Researcher: What is the target, and where does the binder sit?

Modeller: It is a ThiamineS protein from Desulfurococcaceae. A nanobody covers a site made of strand residues, including a leucine and a tyrosine near the C-terminus, and neighbouring loops. Every structure and binding effect here is computed, not measured.

Researcher: The target sequence is MIKVRVAGEQSPRIVEAAGIRVSELLERLGLSRSEHIVLRNGVPLTEDEVLGDGDEVLVYLVKSGG

The starting nanobody is QVQLVESGGGLVQAGDSLRLSCAASGLSDNILLLGWFRQAPGREREFVASINMRDGALYGTDSVKGRFAISRDNAKNTMYLQMNSLKPEDTAVYYCAALEEISESEVQYYWGQGTQVTVSS

Structure prediction before any mutation:
């Protein structure tokens, strides 16, 4: 399973999957791929990176700055 | 205010090395990441390497791992990208970036103007 901390939310969300892309993770959570950034251990992940069992990620909304 | 100024780009031959510099000023305690991105013509800007500002950990994406090394000189407020064994595929505009946590739920990128790296075969 993958633990997802959506910044600003009090509790983490749990996704019962492994071997899914960041883009699929965001789709399952109903979060826009164009408006969010996903970090693992402080490192931004691309949409194509594959998440494994036991991964913990942090999701922020990205303010458009140009 | 965050200001990022890149330098060190140029035209080189495949197999050569190049060192990019990023002079950074105005960094707050809320900066999560300093890093490098690149953008080749007709392609999306892609992540290259970063420094985690909370713990100092260094990361480079798989396509550059073992060839590029990121570092920082705190005394000069300067971040570096050492690029070795350059390939034509590395040709791009290279951008210095900072990622700031601007609220509990939002981040914002700050970008330099970019420095061109061209690698000929």
């Amino acid at each position: 399973m993958i633990k997802v901390r959506v910044a600003g939310e009090q509790s983490p969300r749990i996704v019962e999957a492994a071997g899914i892309r960041v883009s699929e993770l965001l789709e399952r959570l109903g979060l826009s791929r164009s408006e969010h950034i996903v970090l693992r251990n402080g490192v931004p992940l691309t949409e194509d990176e594959v998440l494994g069992d036991g991964d913990e990620v942090l999701v922020y909304l990205v303010k458009s700055g140009g | 205010q965050v200001q990022l100024v890149e330098s060190g780009g140029g035209l080189v031959q495949a197999g050569d090395s190049l060192r990019l510099s990023c002079a950074a000023s105005g960094l707050s305690d809320n900066i999560l990441l300093l890093g490098w991105f690149r953008q080749a013509p007709g392609r999306e800007r892609e992540f290259v390497a970063s420094i985690n500002m909370r713990d100092g950990a260094l990361y480079g994406t798989d396509s550059v791992k073992g060839r590029f090394a990121i570092s920082r000189d705190n005394a000069k407020n300067t971040m570096y990208l050492q690029m070795n064994s350059l390939k034509p595929e590395d040709t791009a505009v290279y951008y210095c970036a900072a990622l700031e946590e601007i609220s509990e739920s939002e981040v914002q990128y700050y970008w330099g103007q970019g420095t061109q790296v061209t690698v000929s075969s």

Numbering is sequential along each chain, not by an antibody scheme. Swaps are in the binder, and each variant is compared with the incumbent, the best design so far. What about S105R in CDR3, where serine makes a backbone-to-backbone hydrogen bond with target L61?

Modeller: It ranks better and becomes the incumbent. Arginine keeps that bond and reaches target A7, while binder E104 settles against target G8. The added contact may explain the gain.

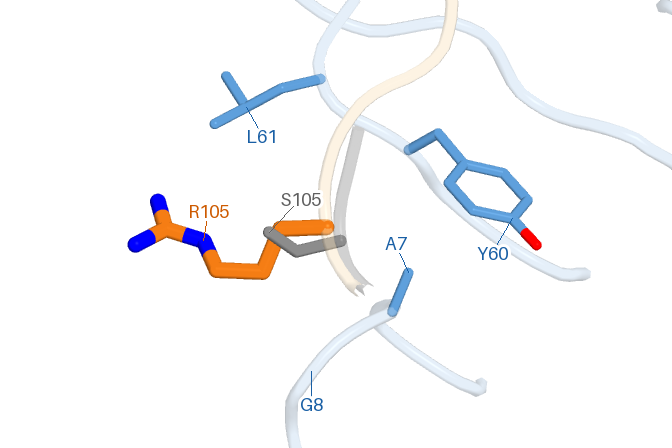
S105R near target A7, G8 and L61, with the old side chain gray, the new one orange and target residues blue. Here and below, any dashes link polar atoms that lie close in one sampled model; the description keeps to bonds found in a majority of the models.

Researcher: CDR3's Y109 rests on target I37. What does Y109K do?

Modeller: Computed binding goes down. Lysine touches target V62 instead, and binder L99 closes on target I37 and L39. A flexible, charged chain probably covers this hydrophobic patch less well than a ring.

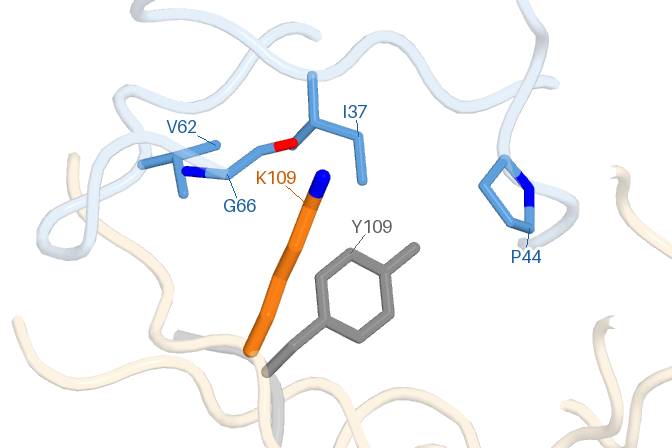
Y109K with target I37, P44 and V62.

Researcher: And E106M? That CDR3 glutamate lies against target L61 and K63.

Modeller: The swap is predicted to be beneficial and joins S105R in the incumbent. Methionine has the same partners, and plausibly suits leucine and the hydrocarbon stem of lysine better than a carboxylate does.

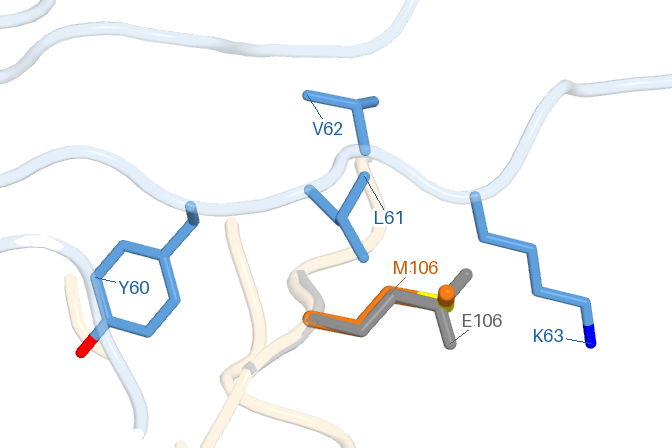
E106M with target L61 and K63.

Researcher: In CDR1, L33 touches target P44. How does L33M fare?

Modeller: It ranks about the same and is not kept. Methionine also meets the proline, so the two hydrophobic chains seem interchangeable here.

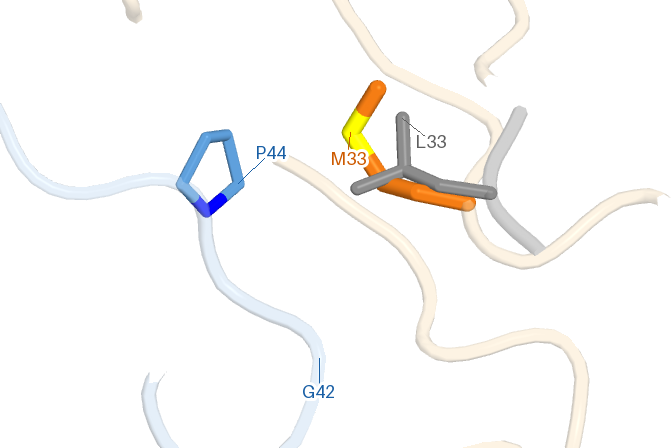
L33M with target G42 and P44.

Researcher: Take E101L+R105V+M106L+Q108D, all in CDR3. E101 touches and hydrogen-bonds to target Y60, R105 meets target A7, G8 and L61, M106 lies on target L61 and K63, and Q108 also touches K63.

Modeller: That variant is far less likely to bind, by the model. L101 still touches target Y60 but cannot make the hydrogen bond. V105 loses target G8, L106 adds target V62, D108 stays on target K63, and binder I102 leaves it. The lost bond is a suspect, but no swap is isolated.

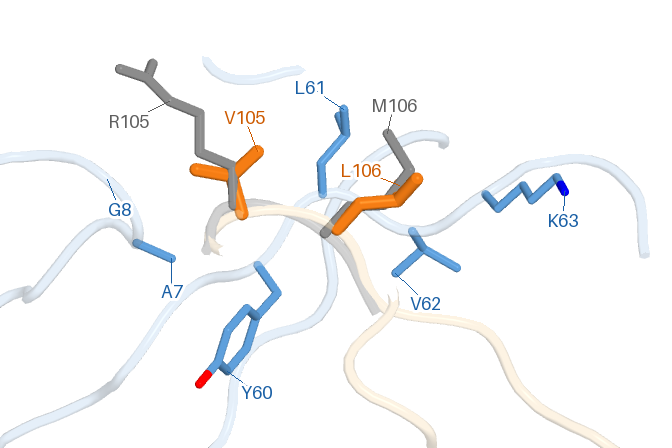
M106L and R105V with target A7, G8, L61, V62 and K63.

Researcher: What of L32N+L33F+L99I+Y109F? On the target, L32 contacts Y60, L33 contacts P44, CDR3's L99 grazes I37 and L39, and Y109 covers I37.

Modeller: Together they are expected to hurt. F33, I99 and F109 all touch target P44, which binder F47 leaves, and binder Y59 gains a hydrogen bond to the backbone of target N41. N32 has no lasting partner, so uncovering target Y60 may be part of the cost.

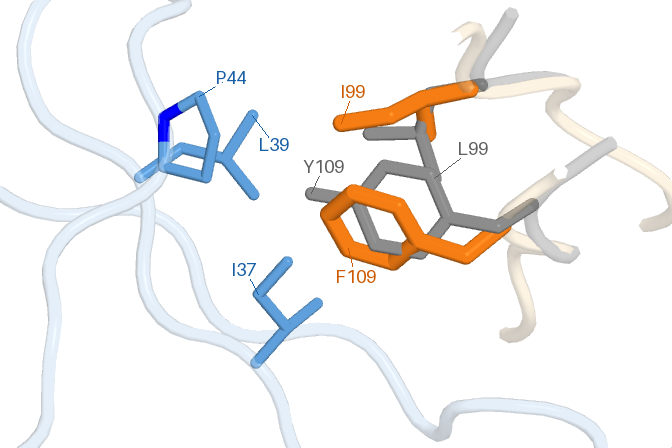
Y109F and L99I with target I37, L39 and P44.

Researcher: E104, in CDR3, has a backbone hydrogen bond to target G8. What happens with E104I?

Modeller: It is predicted to be neutral, so the incumbent stays. Isoleucine leans on target G8 without the bond, perhaps trading one modest contact for another.

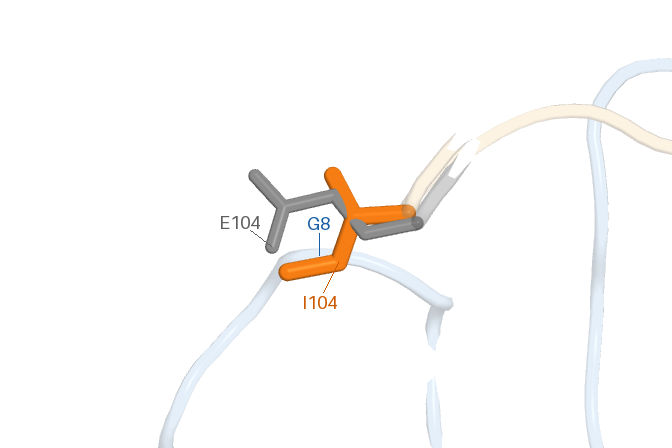
E104I with target G8.

Researcher: R105 touches target A7 and G8 and bonds to the L61 backbone. How about R105T?

Modeller: Computed binding hardly moves, and the swap is not adopted. Threonine keeps only the backbone bond, so arginine's extra reach looks dispensable. Threonine's preference for extended backbones might compensate.

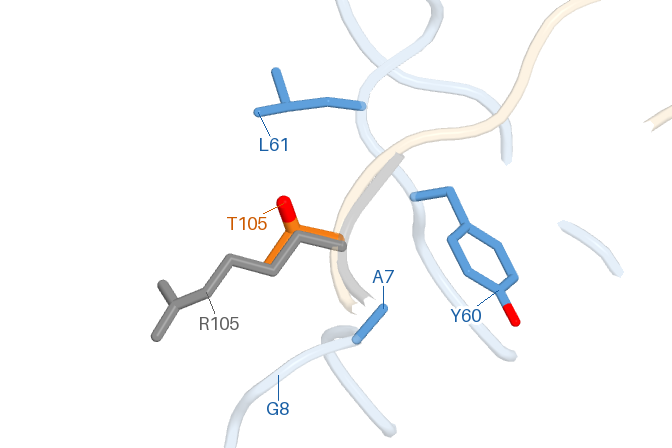
R105T with target A7, G8 and L61.

Researcher: And E104Q, at the glutamate bonded to target G8?

Modeller: Its rank is essentially unchanged, and it is not kept. Glutamine merely brushes target A7, G8 and Y60, suggesting that neither the charge nor that bond matters much.

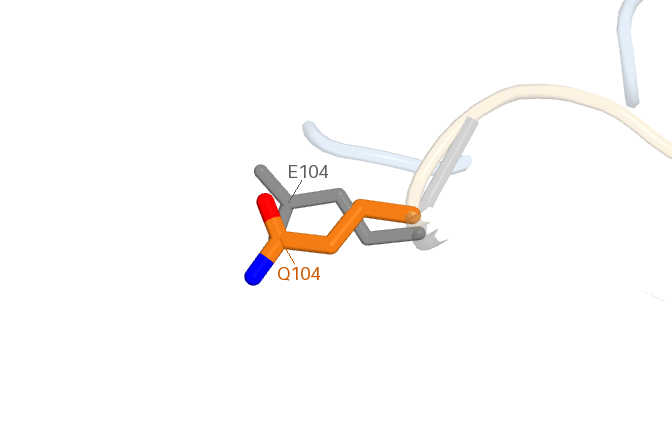
E104Q, with no target residue near enough to be drawn.

Researcher: Consider L32E+L33F+N52R+Y109I. L32, L33 and Y109 touch target Y60, P44 and I37 respectively, and N52 in CDR2 skims target N41 and G42.

Modeller: The set is predicted to be strongly deleterious. E32 and R52 find no stable partner, and F33 only grazes target G42, though I109 reaches target I37 and V62. Losing hydrophobic cover on both Y60 and P44 of the target may contribute.

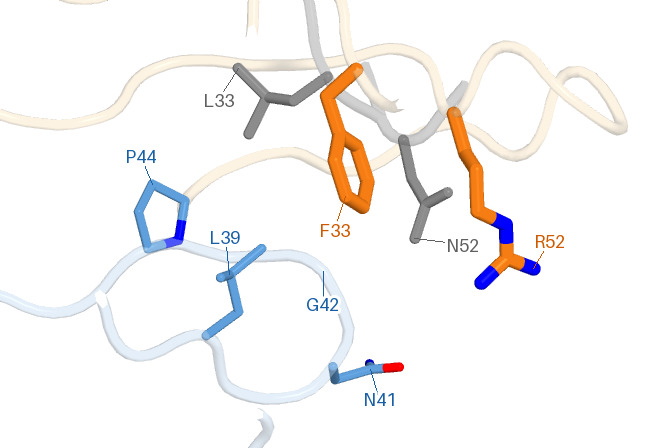
L33F and N52R with target N41, G42 and P44.

Researcher: V107 in CDR3 nestles against target Y60 and V62, with backbone hydrogen bonds to target L61 and K63. What does V107Y do?

Modeller: Computed binding goes down sharply. The nanobody takes a different pose, with tyrosine on target I37 and P44 and those backbone bonds gone. The ring is probably too large for valine's place.

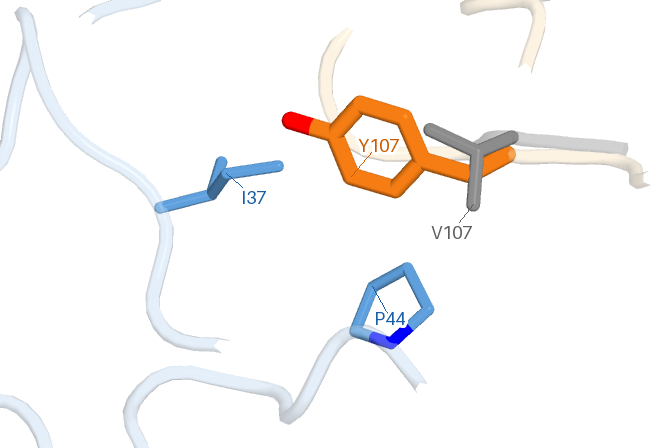
V107Y with target I37 and P44, the old binder overlaid on the variant's pose.

Researcher: What about L33S, replacing the leucine on target P44?

Modeller: It ranks worse. Serine leaves the proline and has only a faint contact with target G42. It is presumably too short and polar to do what leucine and methionine can.

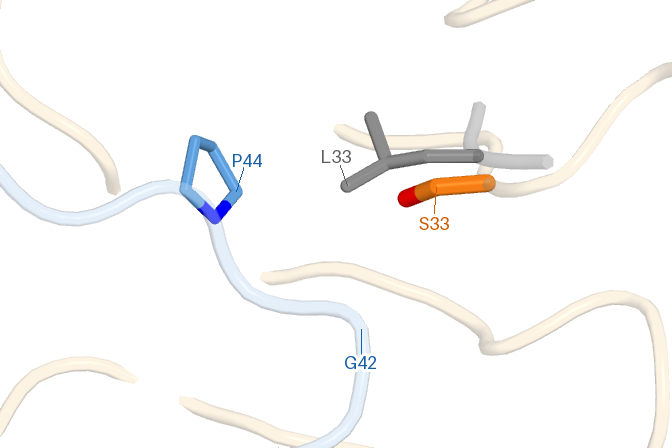
L33S with target G42 and P44.

Researcher: Now L33K+L99I+E104R+R105K. L33 rests on target P44, L99 skims target I37 and L39, E104 bonds to target G8, and R105 meets target A7, G8 and L61.

Modeller: This ranks far worse, and the model cannot place the binder reliably, so there are no new contacts to interpret. A charge beside the target's proline could be unwelcome, but the swaps cannot be separated.

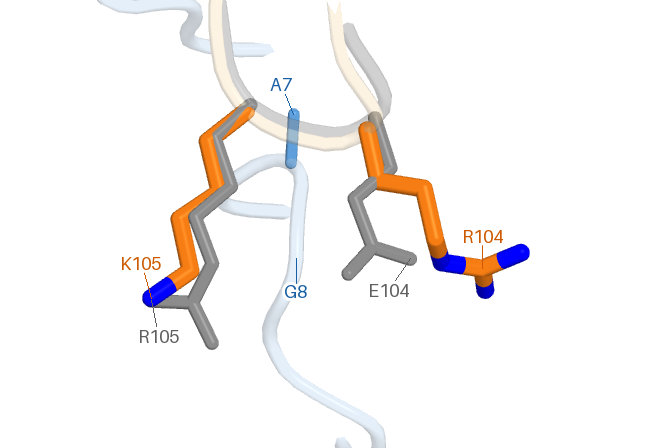
R105K and E104R with target A7 and G8.

Researcher: And L99Q alone? The leucine is only lightly in touch with target I37 and L39.

Modeller: It is expected to hurt greatly, and no dependable pose emerges. Such slight contacts don't explain that. Leucine may support CDR3's shape or keep water off the hydrophobic patch.

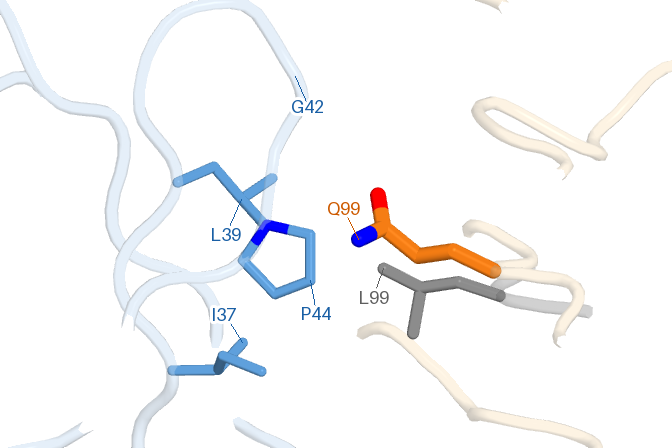
L99Q with target I37, L39 and P44.

Researcher: How does V107L compare, given valine's contacts with target Y60 and V62 and its bonds to L61 and K63?

Modeller: It is less likely to bind, by the model. The backbone bonds survive, but leucine trades target V62 for I37, and binder L32 and E101 no longer lie against target Y60. Even one extra carbon seems to disturb the fit.

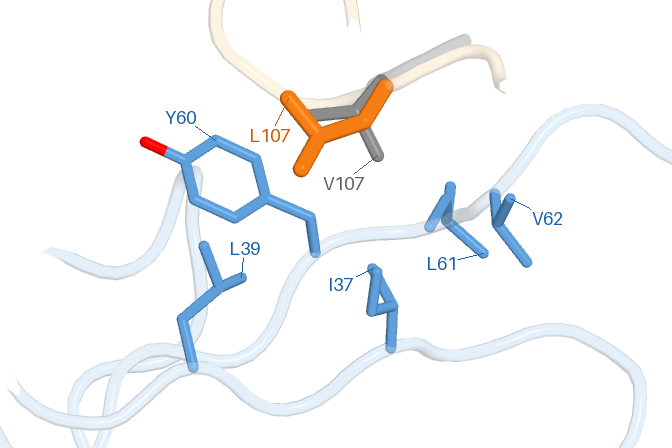
V107L with target I37, Y60, L61 and V62.

Researcher: I102, in CDR3, lies against target K63. What about I102F?

Modeller: Computed binding drops steeply. Phenylalanine still touches that lysine and binder M106 gains target V62, so the contacts leave the drop unexplained. The loop may need isoleucine's shape.

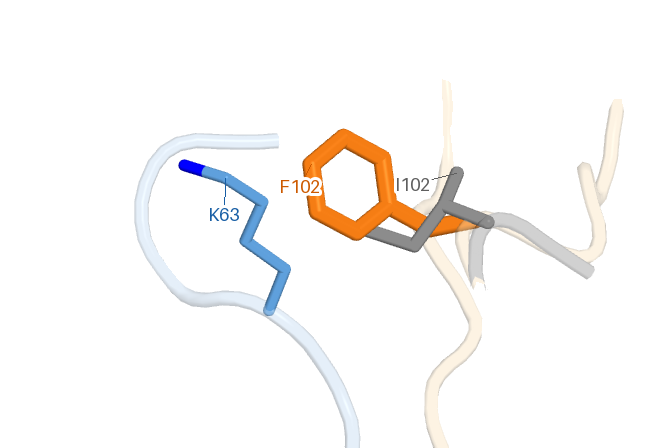
I102F with target K63.

Researcher: Take N52L+Y59R+L99N+Y109F. N52 grazes target N41 and G42, CDR2's Y59 rests on target V43, L99 skims target I37 and L39, and Y109 covers I37.

Modeller: By the model, it is much less likely to bind, and its placement is uncertain. A polar residue at 99 echoes L99Q, though the other swaps could share the blame.

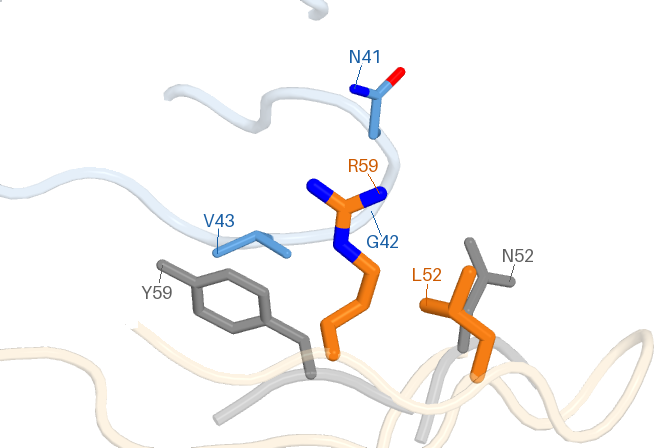
Y59R and N52L with target N41, G42 and V43.

Researcher: What about L33M+A57G+R105T+Y109F? L33 touches target P44, A57 in CDR2 has no regular partner, R105 meets target A7, G8 and L61, and Y109 touches target I37.

Modeller: The combination ranks better, and all four swaps enter the incumbent. M33 stays on target P44, G57 remains out of contact, and T105 keeps its backbone bond. F109 spans target I37 and P44, while binder F47 leaves the proline. Binder N52 now hydrogen-bonds to the backbone of target N41, and binder Y59 touches that residue too.

L33M and R105T are each neutral alone, which points to A57G, Y109F or a joint effect. Glycine might let CDR2 settle closer, and phenylalanine might suit the hydrophobic patch. Y109F also appears in variants that rank worse, so it is no guarantee.

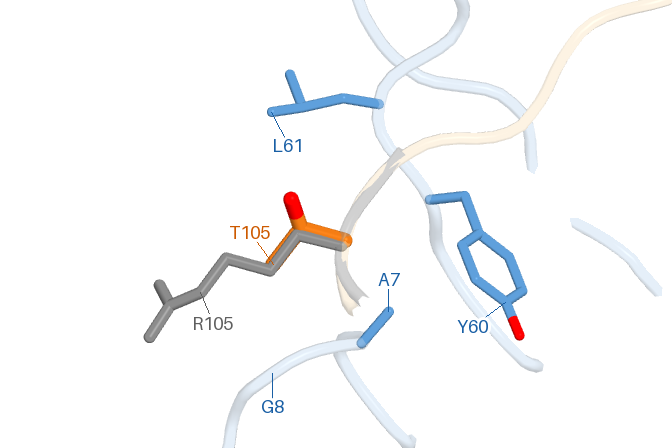
R105T with target A7, G8 and L61.

Researcher: And V107Y on this incumbent, where valine still touches target Y60 and V62 and bonds to L61 and K63?

Modeller: It is again predicted to be strongly deleterious, this time without a trustworthy pose. The changed surroundings apparently make no room for the ring.

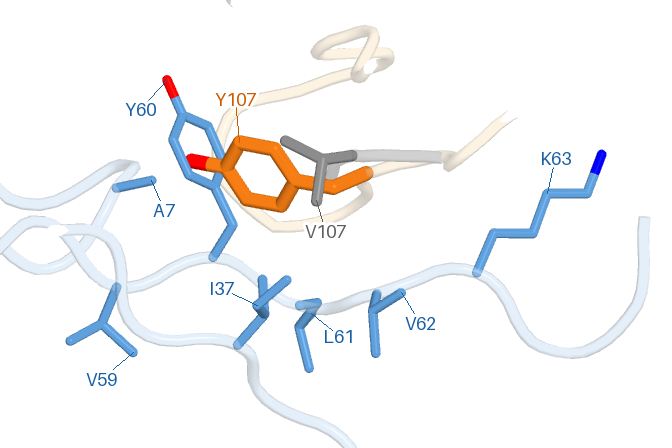
V107Y with target Y60, L61, V62 and K63, the variant overlaid on the earlier design's pose.

Researcher: Which design comes out best overall?

Modeller: The one carrying L33M+A57G+S105T+E106M+Y109F relative to the start. It ranks far better than the starting nanobody, and its predicted interface is confident. Its sequence is QVQLVESGGGLVQAGDSLRLSCAASGLSDNILMLGWFRQAPGREREFVASINMRDGGLYGTDSVKGRFAISRDNAKNTMYLQMNSLKPEDTAVYYCAALEEISETMVQFYWGQGTQVTVSS

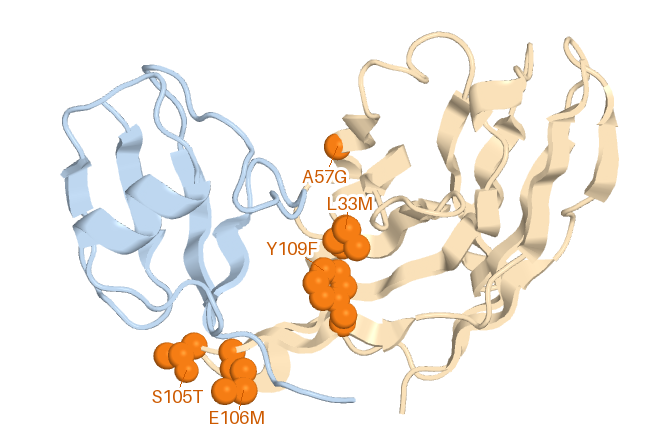
The final complex, with the target pale blue, the binder pale orange and side chains that differ from the start as orange spheres.

Researcher: So what does this target want from a binder?

Modeller: The predictions favor a CDR3 that pairs like a strand with target L61 and K63, through the backbone of binder positions 105 and 107. They prefer compact valine at 107, methionine over glutamate at 106, and threonine or arginine at 105. Position 104 tolerates varied side chains.

Around that pairing, they favor hydrophobic cover: leucine at 99 and an aromatic ring at 109 over target L39, I37 and P44, leucine or methionine at 33 on target P44, and isoleucine at 102 against target K63. Binder L32 and E101 at target Y60, and binder N52 and Y59 at target N41, look worth keeping, though they change only in combinations.

The things to avoid are larger side chains at 107, phenylalanine at 102, and polar or charged replacements at 33, 99 and 109, even where the original contact looks slight.